# Tuning a nanobody against a Flavobacteriaceae glycosyltransferase-like protein

The target is a glycosyltransferase 2-like domain-containing protein from Flavobacteriaceae. Its site is built around a strand that mixes hydrophobic and positively charged side chains, with a helical segment and loops nearby.

Target sequence: MNVIISFTTIPSRIGKIKPMIESICNQTLKPDSIILWLPKVYKRIQRETIIPDFIKNAPIKIKLCDDVGPFTKLYYSLKQEWDNKETLIVTVDDDVYYPPKFLKTLLKYAKKYPDKAIGYRGRILKDKCDYSTSLKFFGSPSRKPLQVDIITGTWGAAYRVKFFDLDIFNDEIIKSNFMVDDIWITGNLAKNGVERIILKNVGVRLINDIHDIDPLWKINKESNNNNKLLEYFKGII

Starting nanobody (VHH): EVQLVESGGGLVQAGGSLRLSCVASGIDFAGHQFAWYRQPPGNERDWVATINKTVTLYADSVKGRFTVSRDNAKNTLYLQMNSLEPEDTATYYCWDVDGQIWGQGTLVTVSS

Co-folded model of the target and the binder:
Amino acid sequence: MNVIISFTTIPSRIGKIKPMIESICNQTLKPDSIILWLPKVYKRIQRETIIPDFIKNAPIKIKLCDDVGPFTKLYYSLKQEWDNKETLIVTVDDDVYYPPKFLKTLLKYAKKYPDKAIGYRGRILKDKCDYSTSLKFFGSPSRKPLQVDIITGTWGAAYRVKFFDLDIFNDEIIKSNFMVDDIWITGNLAKNGVERIILKNVGVRLINDIHDIDPLWKINKESNNNNKLLEYFKGII
Amino acid sequence: EVQLVESGGGLVQAGGSLRLSCVASGIDFAGHQFAWYRQPPGNERDWVATINKTVTLYADSVKGRFTVSRDNAKNTLYLQMNSLEPEDTATYYCWDVDGQIWGQGTLVTVSS
């Protein structure tokens, strides 16, 4: 099984993500590749003086792309691997520490549950069209994986390319819902009959010094886009 | 200073009932999601129930017997425990999901 770690970052953070880079590069189980997707707005950054040496010298492939918001960390790896349906794409975040056995544990569960999307944070919705009815879970509350309605992509998630059809690349919906990638990904999984589970946390934790730089939660907090996208998936999630 | 203080634990006979309270201070209680956990002697903490504004979710082992509720005016989270069994013996903790803060716990002992 081909295993890809996939992530993105922003200009204000890229110089400070060394702890995260070291954590994904020091896994006891090595992925087949680690890919940093950099939106094209960072073209000047990639011109030698801006990309830090700790990234340039790491076993990380750096690829330019168009910006599709937080979804950037999954979108382009899905496109790249589209013909390799059994590829496992592990999305990670630039503001998170990943303990040495993170990938090994995640891959263990991906093999045990080959037809399920796997994350570490998620939500259960009482009303599937009203995001305000969601219960938040920061890791499964027990040793058993928890089935959730939405994987909220933070702390890591694992998806097989075969879980998606071409609808995942609907650029109109993605652009209209730029900051609501979790519901877009989850709705497409649900449409294809793919269950979503979350695991108990294995020591994954935020790096506050990085997390506090331009946090996306402040941008999305006052938006009603969550409910609009839930309505789009009415009867499916 | 943020604090969660549990109370209401004690000794109870099997089949009995007990109501636990968790009083919060120093937080926006009404806006936060809370949970109850329990730690049986010599074991890890197990999830019991979760509540946000009006939505609740229960572990299978307590569903139908336990009820979580909240009083936002009093900044208090409750756990009503009915039909108690010896297996319910544990230290019970409240957990502020948004604040990531544990209470200190209250011991419940269910005797046969």

Residues are numbered sequentially along each chain, not by an antibody scheme. In the starting model, the nanobody's CDR loops gather around the target strand from L135 to F138. From the framework, W47 rests on target P141, and E44 forms salt bridges with target R143 and K200.

All structures and binding changes here are computed, and none has been checked by experiment. Each step modifies the parent sequence, meaning the best design so far.

## Step 1: T56S

Binder T56, in CDR2, only grazes target L135. With serine there, the design ranks about the same, and the parent sequence stays. S56 keeps the same faint contact, suggesting that threonine's methyl group contributes little.

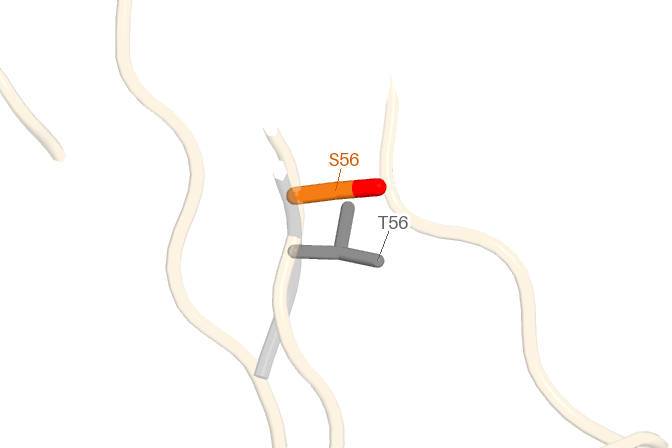
T56S, with the old side chain in gray and the new one in orange; target residues, blue in the close-ups, are too distant to appear here. Here and below, any dashes link polar atoms that lie close in one sampled model; the text goes by what most predictions agree on, which may be fewer bonds.

## Step 2: T50F

T50, also in CDR2, lies just within reach of target L135 and F137. Phenylalanine is strongly disfavored by the calculation and is dropped. The variant has no reliable docked arrangement, so its contacts are unknown, but a rigid ring may be too large for the space.

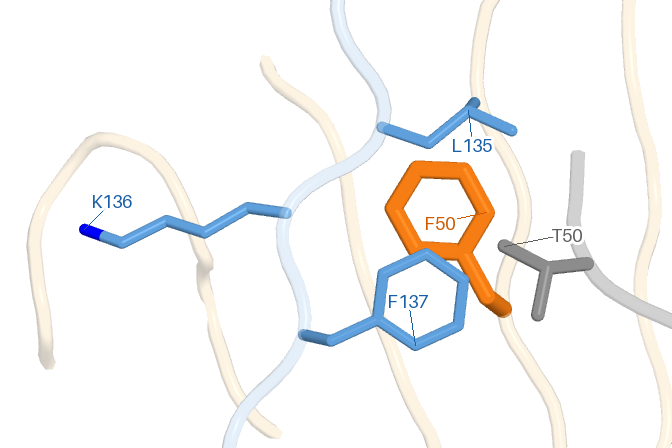
T50F beside target L135, K136 and F137.

## Step 3: Q33L

In CDR1, Q33 lies against target L135 and K136 and hydrogen-bonds to the K136 backbone. The mutation is predicted to weaken binding greatly, so Q33 stays. The model can no longer place the nanobody with confidence. Leucine lacks glutamine's amide, and losing the hydrogen bond is a likely cause.

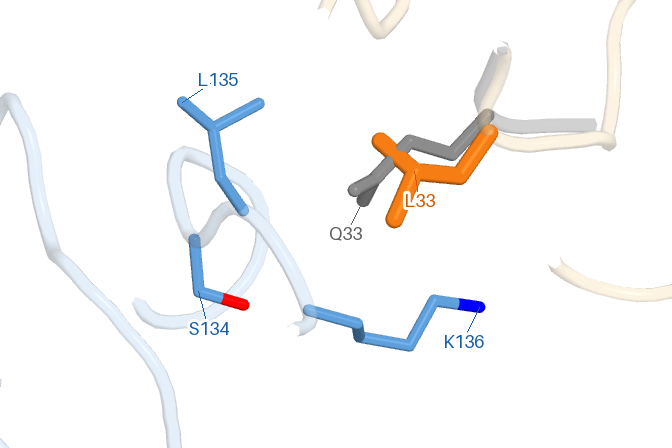
Q33L laid onto the earlier design's pose, with target S134, L135 and K136.

## Step 4: V55I

CDR2 residue V55 touches target K126, T133 and L135. Isoleucine leaves the ranking essentially unchanged and is not adopted. I55 still meets K126 and L135 but no longer T133, so the extra carbon appears to buy nothing.

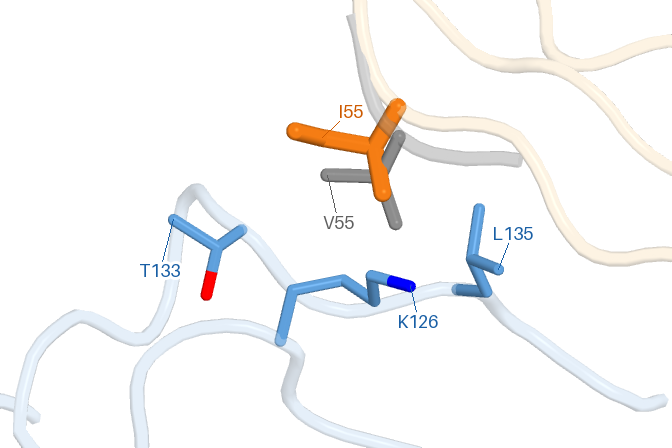
V55I among target K126, T133 and L135.

## Step 5: L57I

L57, in CDR2, sits against the hydrophobic target residues L135 and F137. The isoleucine variant ranks lower and is discarded. Its placement on the target is uncertain. Since the two side chains are isomers, shape is the likely issue: isoleucine branches next to the backbone, where it may fit less easily.

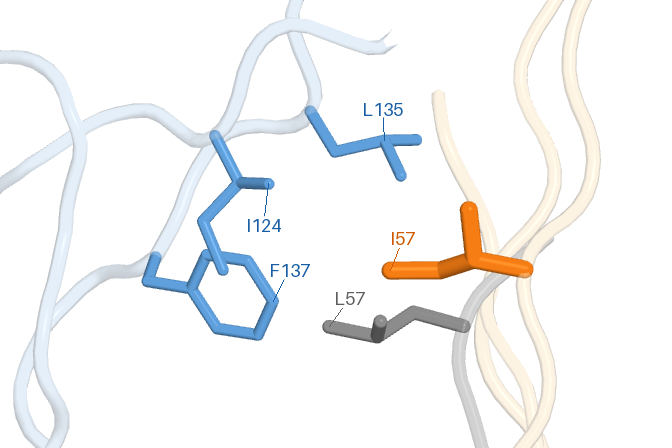
L57I near target I124, L135 and F137.

## Step 6: T50I

Binder T50, with its marginal contacts to target L135 and F137, now becomes isoleucine. This mutation is expected to enhance affinity, and it joins the parent sequence. I50 settles against the ring of F137. A modestly larger, nonpolar side chain seems to fill a gap that threonine leaves open and phenylalanine would overfill.

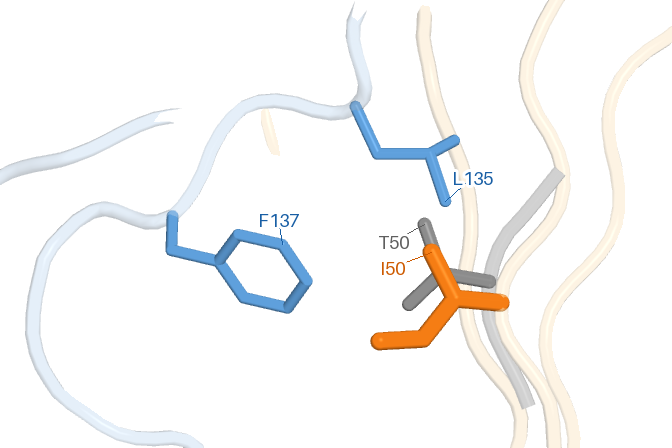
T50I with target L135 and F137.

## Step 7: V55A

Alanine trims binder V55, which contacts target K126, T133 and L135. The calculation favors the change, and it is carried forward. A55 still reaches K126 and L135, while binder N52 gains a hydrogen bond to the backbone of target T133. The smaller side chain may let CDR2 seat better than valine or isoleucine does.

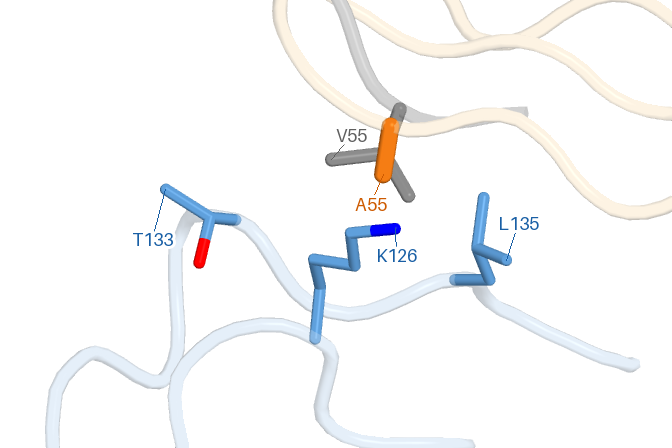
V55A next to target K126, T133 and L135.

## Step 8: D98Q

In CDR3, D98 forms a salt bridge with target K136. Glutamine is expected to reduce affinity sharply, and the aspartate is retained. No dependable binding geometry emerges for the variant. A neutral amide cannot replace a charge pair, which suggests that this salt bridge helps anchor the nanobody.

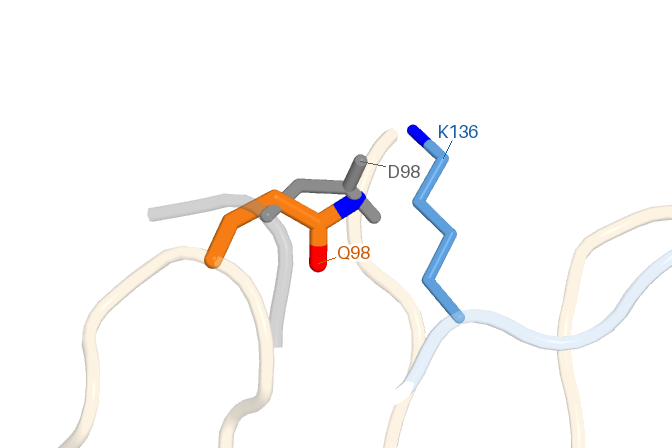
D98Q and target K136.

## Step 9: L57P

In the current parent sequence, binder L57 leans on target L135. With proline, the design ranks far lower and is set aside. P57 still touches L135, but the contacts around it shift. Binder N52 loses its hydrogen bond to the target T133 backbone, while binder T54 gains one and moves against T133. Proline restricts the backbone and has no amide hydrogen, so it may distort CDR2 at a cost the new contacts cannot repay.

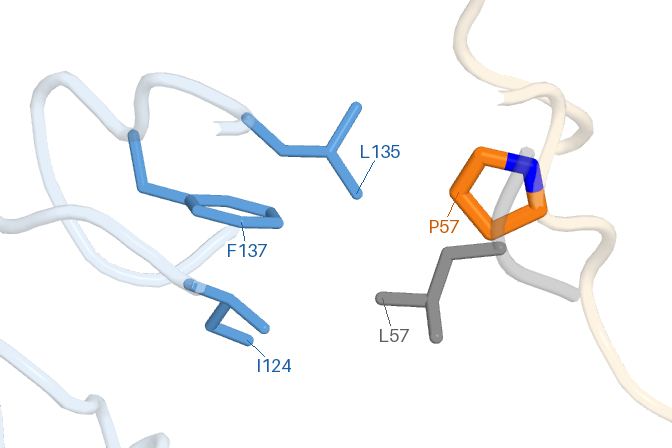
L57P alongside target I124, L135 and F137.

## Step 10: L57Q

The same leucine, resting on target L135, is exchanged for glutamine. Predicted binding is about level, so L57 remains. Q57 contacts target I124 and hydrogen-bonds to target K126, and binder Y37 now meets target P141. These gains may offset the lost L135 contact. Like leucine, and unlike isoleucine or proline, glutamine is flexible and unbranched near the backbone.

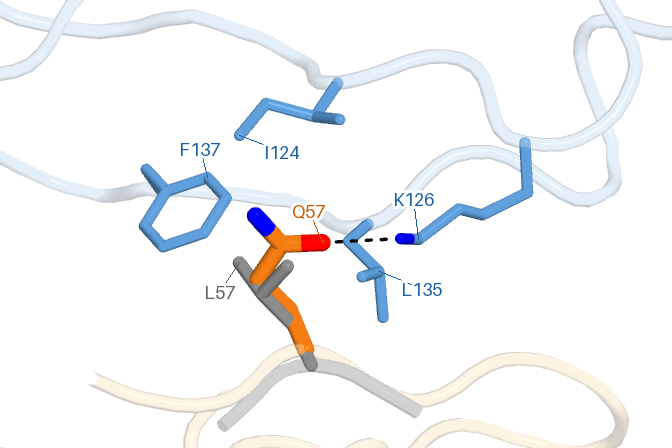
L57Q with target I124, K126, L135 and F137.

## Step 11: N52V

N52, in CDR2, hydrogen-bonds to the backbone of target T133 and S134 and touches L135. Valine is disfavored by the calculation and is not kept. V52 retains only the L135 contact, so it apparently gives up the hydrogen bonds with nothing in return.

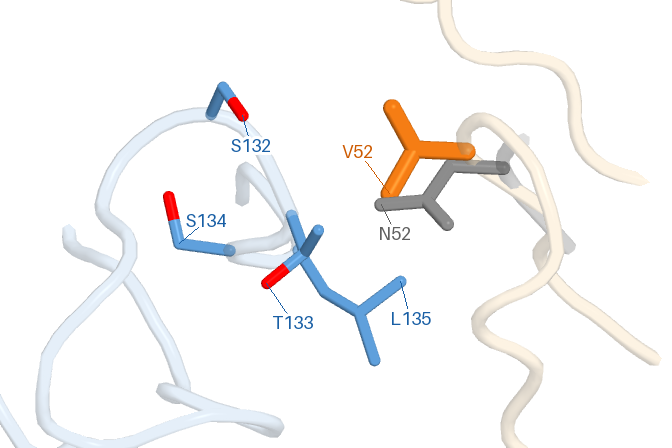
N52V beside target S132, T133, S134 and L135.

## Step 12: N52Y

Tyrosine now replaces binder N52, with its backbone bonds to target T133 and S134 and its contact with L135. The design ranks higher and becomes the parent sequence. Y52 lies against T133 and makes neither hydrogen bond. The contacts alone do not explain the gain, though a broad, flat ring may cover this surface well enough to outweigh the loss.

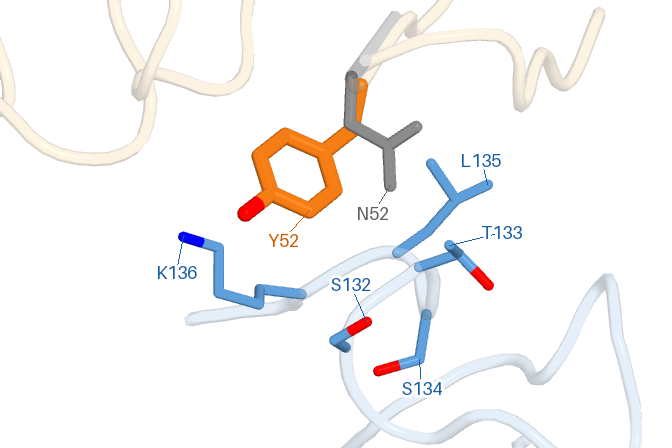
N52Y with target residues S132 through K136.

## Step 13: Y52L

Binder Y52, resting on target T133, is changed to leucine. A large weakening of binding is predicted, and tyrosine stays. The variant finds no convincing position on the target. Together with valine, this suggests that hydrophobicity is not enough here: aliphatic side chains offer neither asparagine's hydrogen bonds nor tyrosine's flat face.

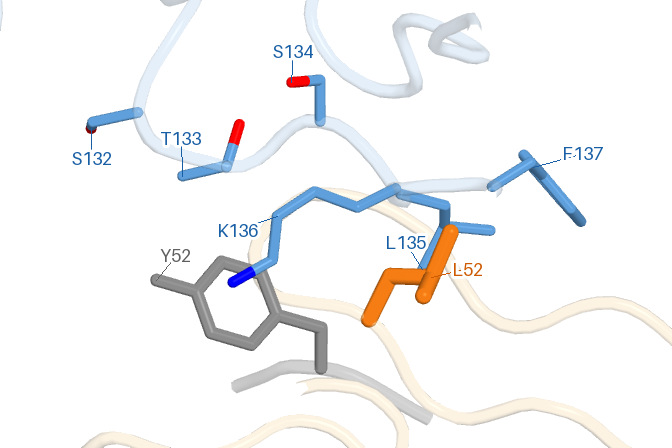
Y52L laid onto the earlier design's pose, with target residues S132 through F137.

## Step 14: T54D/V97L

T54, in CDR2, has no persistent contact with the target, while V97, in CDR3, touches target F138. Together the mutations are predicted to strengthen binding, and both are kept. D54 still makes no lasting contact, whereas L97 spans target K136 and F138. Leucine's longer reach may improve packing, and aspartate may suit the site's positive charge from a distance. Neither is tested alone, so the credit cannot be assigned.

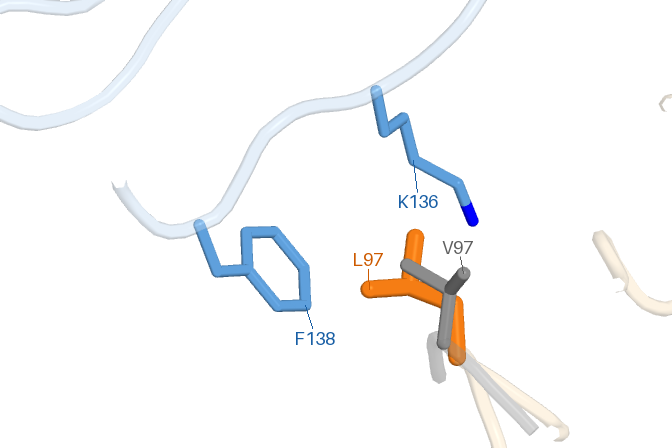
V97L with target K136 and F138.

## The resulting design

The best design carries T50I/N52Y/T54D/V55A/V97L. It ranks far higher than the starting nanobody, and its interface is predicted with moderate confidence.

Final sequence: EVQLVESGGGLVQAGGSLRLSCVASGIDFAGHQFAWYRQPPGNERDWVAIIYKDATLYADSVKGRFTVSRDNAKNTLYLQMNSLEPEDTATYYCWDLDGQIWGQGTLVTVSS

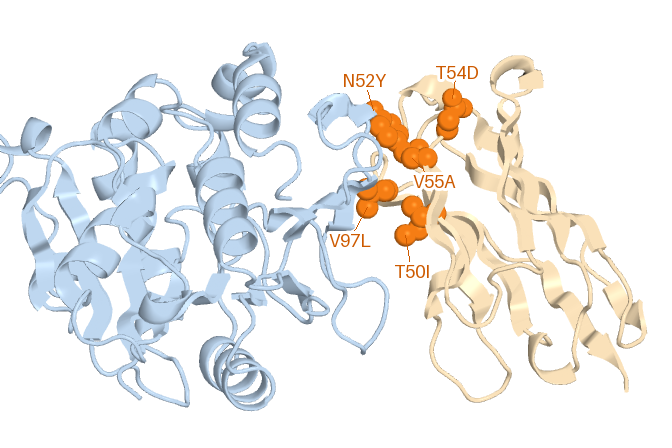
The final complex, with the target in pale blue, the binder in pale orange and the side chains that differ from the start as orange spheres.

## What this target wants from a binder

The predictions favor polar anchors combined with well-sized hydrophobic contacts along the target strand. Target K136 is central: binder Q33 offers an amide to its backbone, and D98 offers a negative charge to its side chain. In the framework, E44 pairs with target R143 and W47 covers target P141, though neither position is varied here.

Around these anchors, the calculation prefers a medium aliphatic side chain at binder position 50 against target F137, tyrosine at 52 against target T133, and a small residue at 55 beside target K126 and L135. Leucine at 57 meets target F137 in the final model, and glutamine does about as well in an earlier design. Position 56 bonds to target K126 through its backbone in the final model, and serine is tolerated there at the start. Leucine at 97, over target K136 and F138, is favored in combination with aspartate at 54.

The predictions argue against removing the amide at 33 or the charge at 98. They also disfavor phenylalanine at 50, valine or leucine at 52, and isoleucine or proline at 57.